The binder covers one face of a small, compact target: the exposed side of a helix, a neighbouring strand patch that is mostly hydrophobic, and the loops beside them, including the chain's C-terminal end. The helix offers several lysines, while the strands offer a greasy, shallow surface. The target is a putative Se/S carrier protein-like domain-containing protein from Treponema, and the binder is a nanobody of 121 residues.

Target sequence: MKNYYVFLPDSKTALKLYGLIKKEGIKCTMAPTPREAEACCGVSILYYDFSDTDKIKEIIEEEGIKISKFWESEKIFNPERNKFC

Starting binder sequence: QVQLVESGGGLVQAGGSLRLSCAASGRTSGLLLDGWFRQAPGKEREFVAVVDLLMDDPDYAHSVKGRFTISRDNAKNTVYLQMNSLKPEDTAVYYCAVLVRGSGGRFEIYWGQGTQVTVSS

The predicted pose of the binder on its target:
């Protein structure tokens, strides 16, 4: 099982993209950027189904949203691992 | 927890204006952002506008850019949405939202109860 992320430059951009993705009925949440992928204190949108990636890319392009990158993890979820920033 | 109370909704003719307010109370110490979302009947809730506490460079959905202005009174923990040049397609329940970063580093979104905006032609 993998988790999929869109890394974003700031919280305003993250909330905007979150809302646009949720409008399409896609399951997602705002999450800290995983430490194994980036230094500290980043903001991301976490989503769970790879098949949603193309729609998310369409939204990003249509709305002119600046992102850092797409990223995926080999995920064994540990809710406590993202506490420290 | 954060409590949010929206006000200022109502019925207005196309081309008219309304100003929505949202007062935040409770545990606001981790507050990062305020936003407005809206939900028309039978549709998903959609993003409208967002602003941070510095109020520089607010952001808007493409459909409202140039017509709506989000602002904040930091002393009152109150966010506003000035809606000008209203169209029938703006008819929706408008929800205030706040993004808070809790002590565990998690993001939490708190929602108001919503205020109805109805734009007649």
């Amino acid at each position: 099982m993998k988790n999929y992320y869109v890394f974003l430059p700031d919280s305003k951009t993250a909330l905007k993209l979150y809302g646009l993705i949720k409008k399409e009925g896609i399951k997602c949440t705002m999450a800290p950027t995983p430490r194994e992928a980036e230094a500290c204190c980043g903001v991301s949108i976490l989503y769970y189904d790879f098949s949603d990636t193309d729609k998310i890319k369409e939204i990003i392009e249509e709305e002119g949203i600046k992102i850092s990158k797409f990223w995926e993890s080999e995920k064994i979820f540990n809710p406590e691992r993202n506490k420290f920033c | 927890q954060v409590q949010l109370v929206e006000s200022g909704g109502g019925l207005v003719q196309a081309g008219g204006s309304l100003r929505l307010s949202c007062a935040a109370s409770g545990r606001t110490s981790g507050l990062l952002l305020d936003g407005w979302f809206r939900q028309a009947p039978g549709k998903e809730r959609e993003f409208v506008a967002v602003v941070d506490l510095l109020m520089d460079d607010p952001d808007y959905a493409h459909s409202v850019k140039g017509r709506f202005t989000i602002s904040r009174d930091n002393a009152k923990n109150t966010v506003y949405l000035q809606m000008n040049s209203l169209k029938p397609e703006d008819t929706a329940v408008y929800y205030c939202a706040v993004l808070v970063r809790g002590s565990g580093g998690r993001f939490e979104i708190y929602w108001g109860q919503g205020t109805q905006v109805t734009v007649s032609s």

Structures and outcomes alike were computed: each verdict came from a structure prediction model's scoring of the interface, not from a laboratory assay.

In the starting model, the binder's CDR2 residues Asp52 and Asp59 formed salt bridges with target Lys12 and Lys16, and framework Glu46 formed one with target Lys23. Binder Leu33 (CDR1) and Val50 (CDR2) lay against the helix around target Lys12 and Leu15. From CDR3, Phe107 covered target Met30, Ala31, Pro32 and Val43, Leu99 touched Met30, and Ile109 touched Tyr18. Each step below was built on the best design so far.

The first step was Leu33Ala + Phe107Leu, in CDR1 and CDR3. According to the structural model, the pair greatly increased binding to the target, and it became the best design so far. Ala33 kept contact with target Ser11 and Lys12 but gave up Leu15, while Leu107 still covered Met30, Ala31, Pro32 and Val43. Elsewhere, binder Val50 reached Lys16, and the Arg101 side chain hydrogen-bonded to the backbone of Cys41. The smaller side chains may have let the surfaces settle together better, but the two substitutions were not separated.

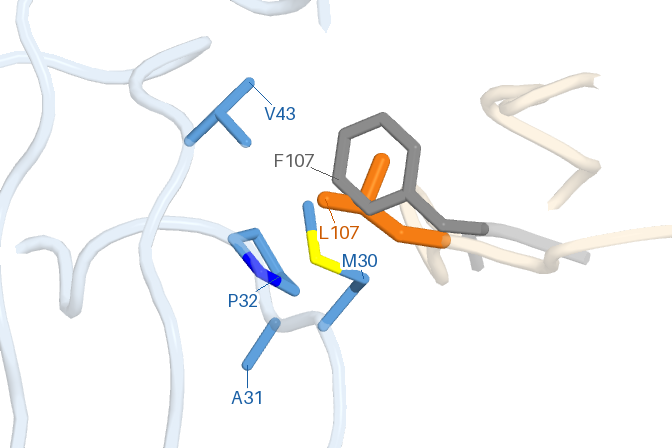
Phe107Leu beside target Met30, Ala31, Pro32 and Val43, with the old side chain in gray, the new one in orange and the target's residues in blue. Dashes in these pictures mark polar contacts in a single prediction; the text follows the consensus of the predictions, so the two can differ.

The next step combined Val51Tyr in CDR2 with Gly104Val in CDR3. The sequence containing both was predicted to bind the target more loosely, so the previous design was kept. Tyr51 touched target Lys12 only marginally, as Val51 had. Gly104 had made no lasting contact, and Val104 merely grazed Pro79, Glu80 and Lys83. Binder Ala33 lost Lys12, and Asp52, though it gained hydrogen bonds to the helix backbone, came close to target Asp10. That proximity of like charges may have contributed to the loss.

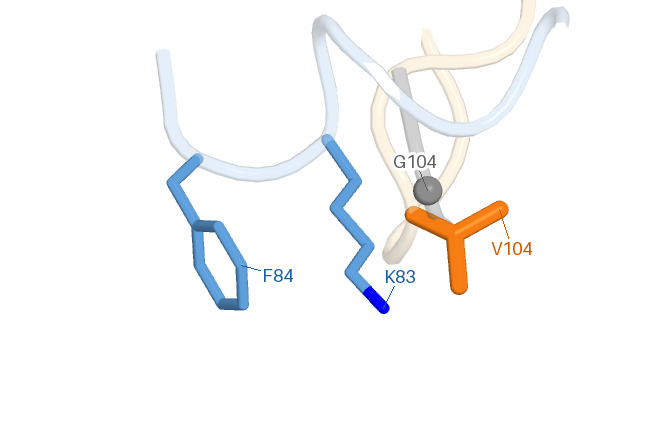
Gly104Val near target Lys83 and Phe84.

Asp52Leu in CDR2 was then paired with Gly104His in CDR3. In silico, the variant's affinity declined greatly relative to the running best, which was retained. Leu52 touched target Asp10, Ser11 and Lys12, more residues than Asp52 had, but it carried no charge to match Lys12. A new salt bridge from binder Asp57 to Lys12 did not rescue the prediction. His104 found no stable partner. Loss of the acid at position 52 is a plausible cause, though the pairing leaves it unproven.

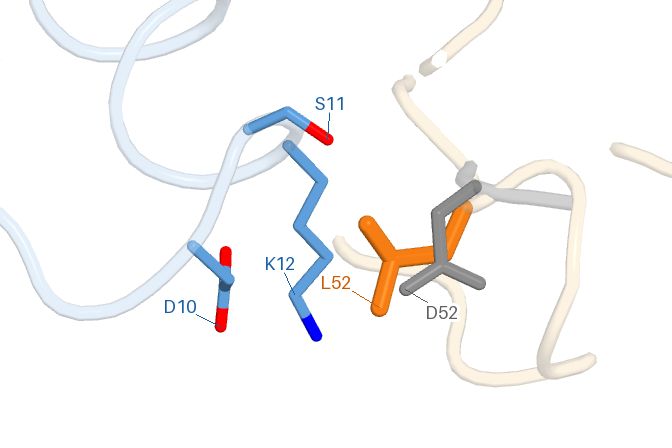
Asp52Leu beside target Asp10, Ser11 and Lys12.

Val50Ile in CDR2 and Gly105Thr in CDR3 followed. Relative to the running best, they were predicted to make the interaction with the target much weaker, and they were not carried forward. Val50 had rested against target Lys12, Leu15 and Lys16, whereas Gly105 had only a slight contact with Pro32. The model no longer placed the variant reliably on the target, so no new contacts could be read. Both side chains grew, and added bulk in a close-fitting region may have been the problem.

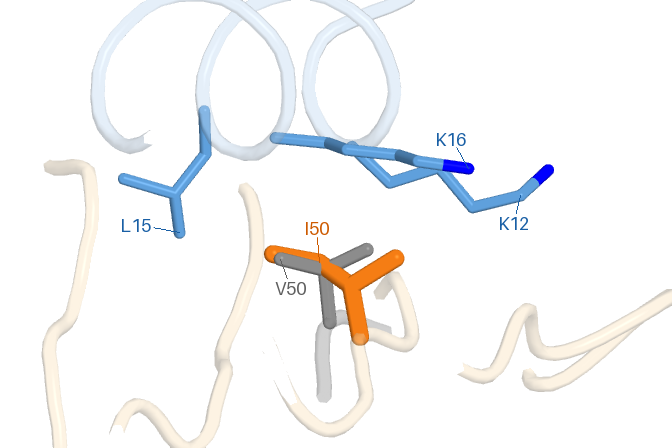
Val50Ile beside target Lys12, Leu15 and Lys16.

The next substitutions were Ala33Leu in CDR1 and Leu107Gly in CDR3. Where they were made, this binder's predicted affinity slipped badly, leaving the best design unchanged. Ala33 had touched target Ser11 and Lys12, and Leu107 had covered Met30, Ala31, Pro32 and Val43. The variant had no dependable predicted placement. Glycine has no side chain with which to cover that hydrophobic patch, a likely contributor. Leu33 had been present in the starting design, which did have a readable interface.

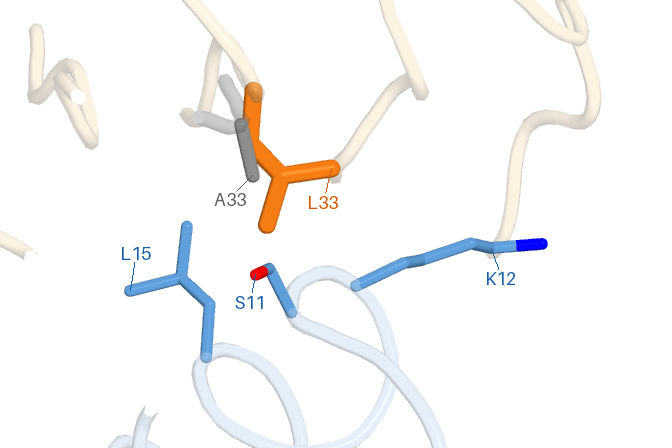
Ala33Leu beside target Ser11, Lys12 and Leu15.

Leu32Tyr in CDR1 was tried with Gly104Val in CDR3. According to the structural model, this combination greatly decreased binding to the target, and the earlier design stood. Tyr32 kept the contact with target Ser11 and added Val43, while Val104 made no lasting contact. However, binder Arg101 lost both its hydrogen bond to the Cys41 backbone and its packing there, and Glu46 no longer packed against Lys23. The larger Tyr32 may have disturbed its surroundings, but Val104 could also have contributed.

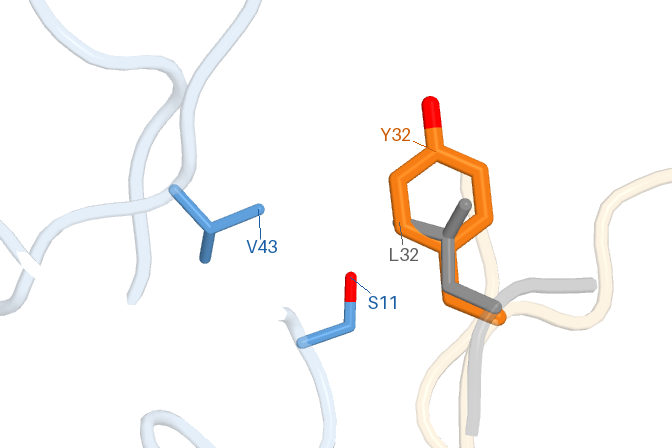
Leu32Tyr beside target Ser11 and Val43.

Leu31Ile in CDR1 and Leu54Asn in CDR2 came next. The sequence containing both was predicted to bind the target with essentially unchanged tightness, and the existing best design was kept. Neither original residue had a stable target contact, and neither replacement gained one. That fits the result: a modest change of shape at position 31 and a change to a polar side chain at 54 both took place away from the target.

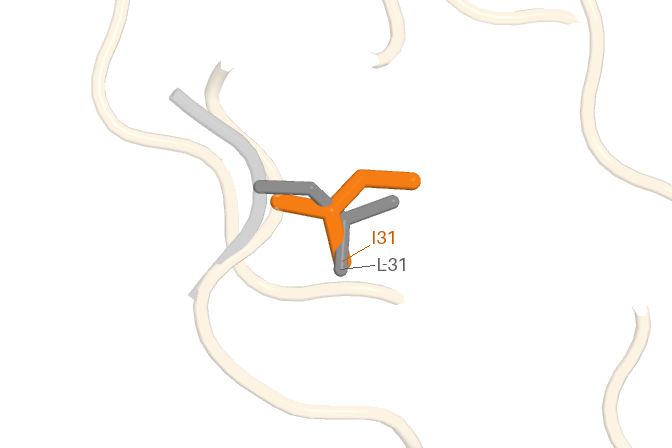
Leu31Ile, with no target residue close enough to be drawn.

The following step joined Gly35Leu in CDR1 to Arg101His in CDR3. In silico, the variant's affinity fell far below the running best, which remained in place. Gly35 had only brushed target Leu15; Arg101 had packed against Cys41 and hydrogen-bonded to its backbone. With both changed, the predicted placement became unreliable. Leucine adds considerable bulk where glycine had none, and histidine is shorter than arginine, so either change could have done harm.

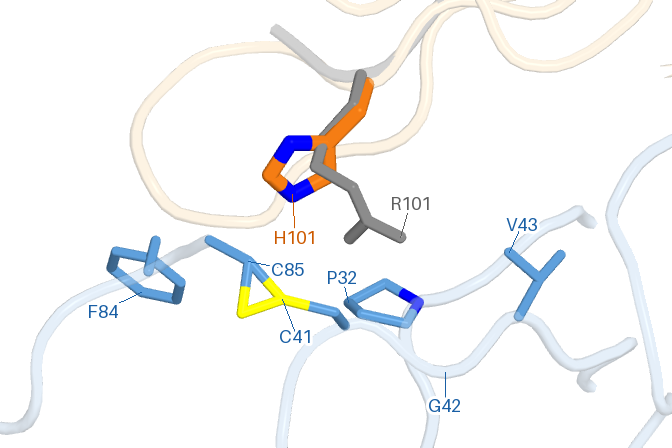
Arg101His, with the variant laid onto the earlier design's pose, near target Pro32, Cys41, Gly42, Val43, Phe84 and Cys85.

Leu32Gln in CDR1 was then combined with Arg101Tyr in CDR3. Relative to the running best, the pair was predicted to make the interaction with the target weaker, and it was set aside. Gln32 exchanged a hydrophobic contact with target Ser11 for a hydrogen bond. Tyr101 lay against Pro32 and hydrogen-bonded to the Gly42 backbone, but the Arg101 contacts with Cys41 were gone. The new polar contacts evidently did not make up for what was lost.

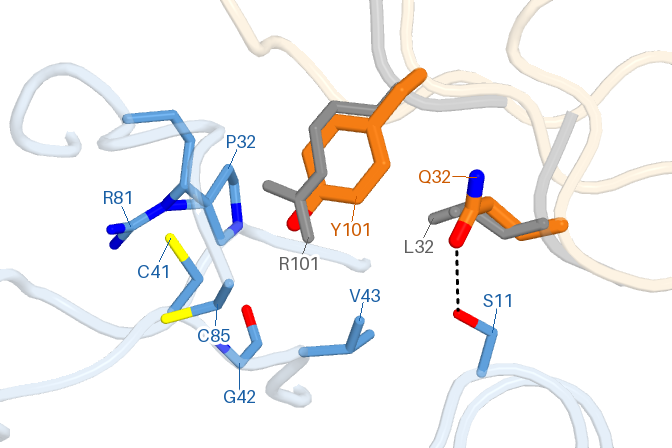
Arg101Tyr and Leu32Gln near target Ser11, Pro32, Cys41, Gly42, Val43, Arg81 and Cys85.

Gly30Arg in CDR1 and Gly104Asn in CDR3 formed the next step. Where they were made, this binder's predicted affinity climbed, and the variant became the best design so far. Both glycines had lacked stable target contacts. The Arg30 side chain hydrogen-bonded to the backbone of target Asn82 and Lys83 and lay against Phe84 and Cys85. Asn104 formed a backbone-to-backbone hydrogen bond with Glu80. Binder Arg101 also reached Asn82, giving up its packing on Cys41, and Arg106 met Pro79. A long, polar side chain at position 30 plausibly suited the exposed backbone near the C-terminus, though the gain belongs to the pair.

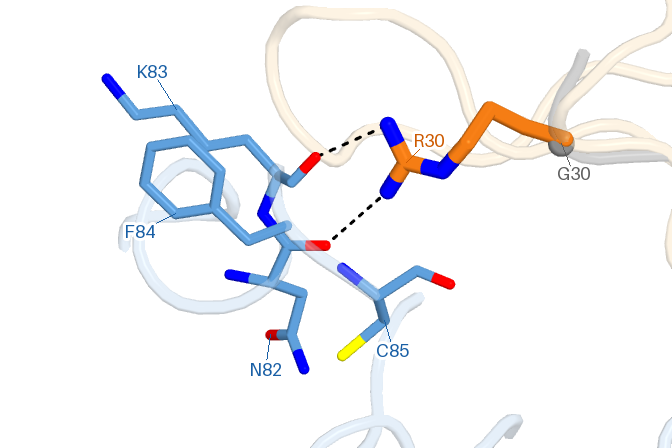
Gly30Arg beside target Asn82, Lys83, Phe84 and Cys85.

Two CDR3 arginines were replaced next, by Arg101Val + Arg106Ser. According to the structural model, this decreased binding to the target, and the Arg30/Asn104 design was kept. Arg101 had hydrogen-bonded to the Cys41 backbone and packed on Asn82 and Cys85; Val101 met only Phe84. Ser106 exchanged packing on Pro79 for a backbone hydrogen bond with Asn82. The hydrogen bonds of Arg30 and Asn104 also disappeared. Valine cannot form the side-chain hydrogen bond that arginine made, which may explain part of the loss.

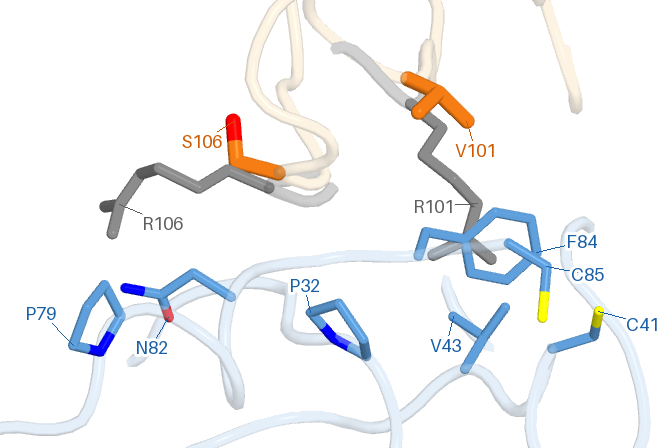
Arg101Val and Arg106Ser near target Pro32, Cys41, Val43, Pro79, Asn82, Phe84 and Cys85.

Asp34His in CDR1 and Asp57Ser in CDR2 were then introduced. The sequence containing both was predicted to bind the target more loosely, so the best design did not change. Asp34 had made a marginal contact with target Leu15, which His34 lost. Asp57 had packed against Lys12, where Ser57 kept only a faint contact. Binder Ala33 also lost Lys12, and Val50 lost Lys16. Removing a negative charge beside a lysine is a reasonable partial explanation.

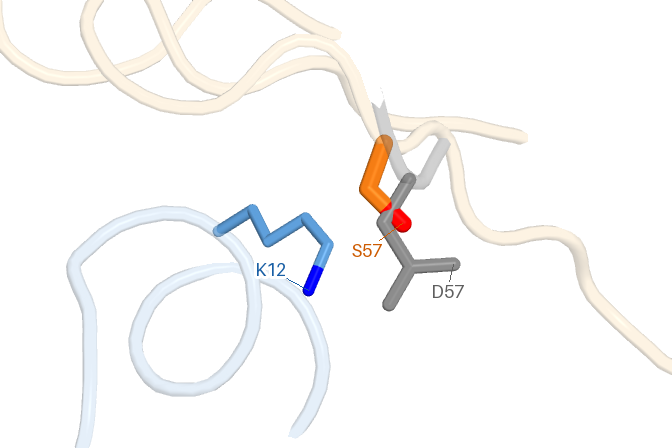
Asp57Ser, made together with Asp34His, beside target Lys12.

Asp57Ser returned with Ser29Tyr in CDR1. In silico, the variant's affinity declined relative to the running best, which was retained. Tyr29, like Ser29, made no stable contact with the target. Ser57 again had only a weak contact with Lys12, and the neighbouring Arg30 lost its hydrogen bonds to Asn82 and Lys83 and its packing on Phe84. The lost charge at position 57 may have mattered here too, alongside any disturbance from the bulkier Tyr29.

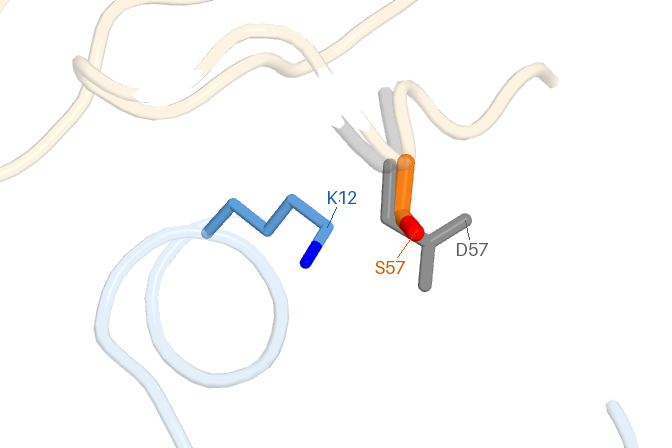
Asp57Ser, made together with Ser29Tyr, beside target Lys12.

In the next step Asp57Ser was joined by Leu54Ser, also in CDR2. Relative to the running best, the pair was predicted to make the interaction with the target weaker, and it was not adopted. Position 54 had no stable target contact before or after. Ser57 once more kept little of the Lys12 contact, and the Asn104 backbone hydrogen bond to Glu80 was lost. Asp57Ser had now accompanied a weaker prediction with three different partners, which makes the loss of its charge a more credible cause.

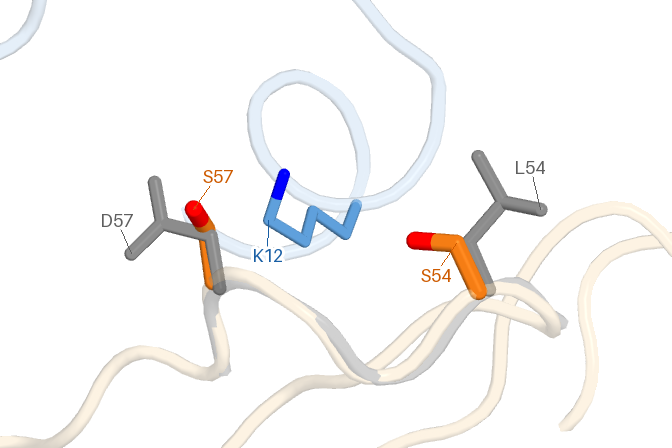
Asp57Ser and Leu54Ser near target Lys12.

Leu32His in CDR1 and Arg101Phe in CDR3 followed. Where they were made, this binder's predicted affinity slipped by a large margin, and the best design stayed as it was. Leu32 had lightly touched target Ser11 and Val43; His32 retained only Ser11. Phe101 grazed Pro32 but lost the contacts of Arg101 with Cys41, Asn82 and Cys85. Arg30 also lost its hydrogen bonds and its contact with Phe84. An aromatic ring could not replace the charged, hydrogen-bonding arginine, a probable part of the cause.

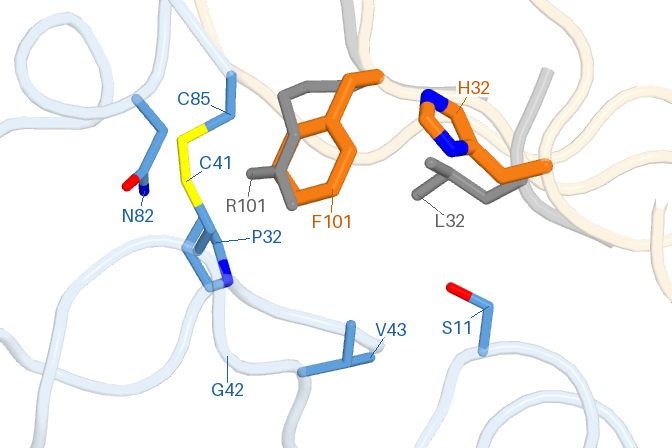
Arg101Phe and Leu32His near target Ser11, Pro32, Cys41, Gly42, Val43, Asn82 and Cys85.

Arg30His in CDR1 was combined with Arg101Thr in CDR3. According to the structural model, the pair decreased binding to the target, and both arginines were kept. His30 made no stable contact, so the interactions with Asn82, Lys83, Phe84 and Cys85 were lost. Thr101 met Phe84 but not Cys41, Asn82 or Cys85. New contacts from binder Leu32, Leu99 and Gly105 did not compensate. Both replacements are shorter than arginine, which may be why they failed to preserve its reach.

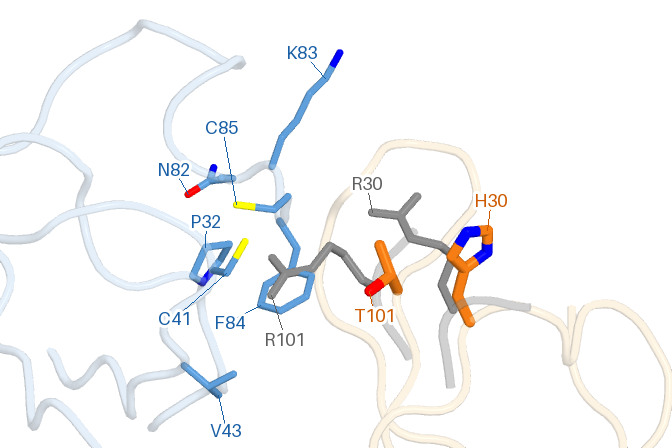
Arg101Thr and Arg30His near target Pro32, Cys41, Val43, Asn82, Lys83, Phe84 and Cys85.

Two aromatic residues entered CDR3 with Asn104Trp + Leu107Tyr. The sequence containing them was predicted to bind the target much more loosely, and the previous design was carried on. Tyr107 still covered target Met30, Ala31, Pro32 and Val43, so contacts at that position do not explain the result. Trp104 lost the backbone hydrogen bond with Glu80, and Arg30 lost its hydrogen bonds and its contact with Phe84. The bulk of Trp104 may have disturbed this edge, but the two effects cannot be separated.

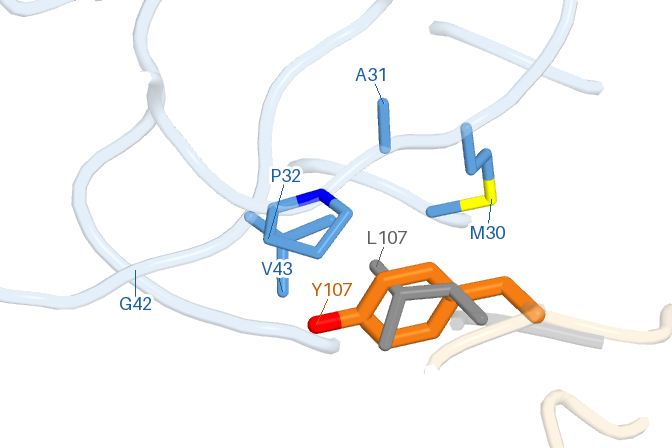
Leu107Tyr beside target Met30, Ala31, Pro32, Gly42 and Val43.

Asp52Leu was then tested again in CDR2, this time with Asn104His in CDR3. In silico, the variant's affinity declined greatly relative to the running best, which was left unchanged. Leu52 again touched target Asp10, Ser11 and Lys12 without offering Lys12 a negative charge. His104 lost the backbone hydrogen bond with Glu80, and the hydrogen bonds of Arg30 vanished as well. The result echoed the earlier trial of Asp52Leu, but histidine at position 104 was common to both.

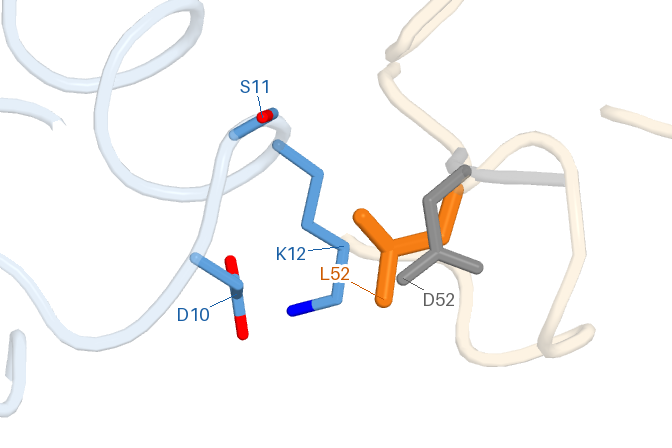
Asp52Leu, made together with Asn104His, beside target Asp10, Ser11 and Lys12.

The overall best was therefore the design carrying Gly30Arg, Leu33Ala, Gly104Asn and Phe107Leu, predicted to bind far better than the starting binder.

Final binder sequence: QVQLVESGGGLVQAGGSLRLSCAASGRTSRLLADGWFRQAPGKEREFVAVVDLLMDDPDYAHSVKGRFTISRDNAKNTVYLQMNSLKPEDTAVYYCAVLVRGSNGRLEIYWGQGTQVTVSS

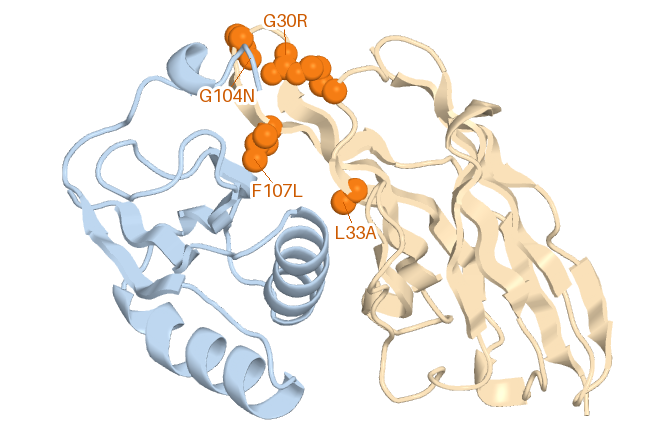
The whole final complex, with the target in pale blue, the binder in pale orange and the side chains that differ from the start as orange spheres.

The predictions favored a binder that meets this target's three kinds of surface with three kinds of side chain. Facing the helix lysines, they favored acids: Asp52 and Asp57 near Lys12, with Asp59 and Glu46 pairing with Lys16 and Lys23, although those last two were never varied. Replacing Asp57 with serine accompanied a loss each time, and so did replacing Asp52 with leucine, always alongside another change.

Against the strand patch of Met30, Ala31, Pro32 and Val43, a hydrophobic side chain at position 107 was favored. Leucine appeared in the best design, phenylalanine made the same contacts in the start, and glycine, tested alongside Ala33Leu, fared badly. Small or modest residues, Ala33 and Val50, served beside the helix, though the penalty for larger ones there was never isolated.

Near the C-terminal loop, arginines at positions 30 and 101 were favored for hydrogen bonding to exposed target backbone. Histidine, tyrosine, valine, phenylalanine and threonine at 101 all came with weaker predictions, each in a pair. Asn104 appeared in the best design, while valine, histidine and tryptophan there accompanied losses. Changes to avoid, on this evidence, are removing acids that face lysines, shortening the arginines, and adding bulk at close-fitting positions without checking its effect on neighbouring contacts.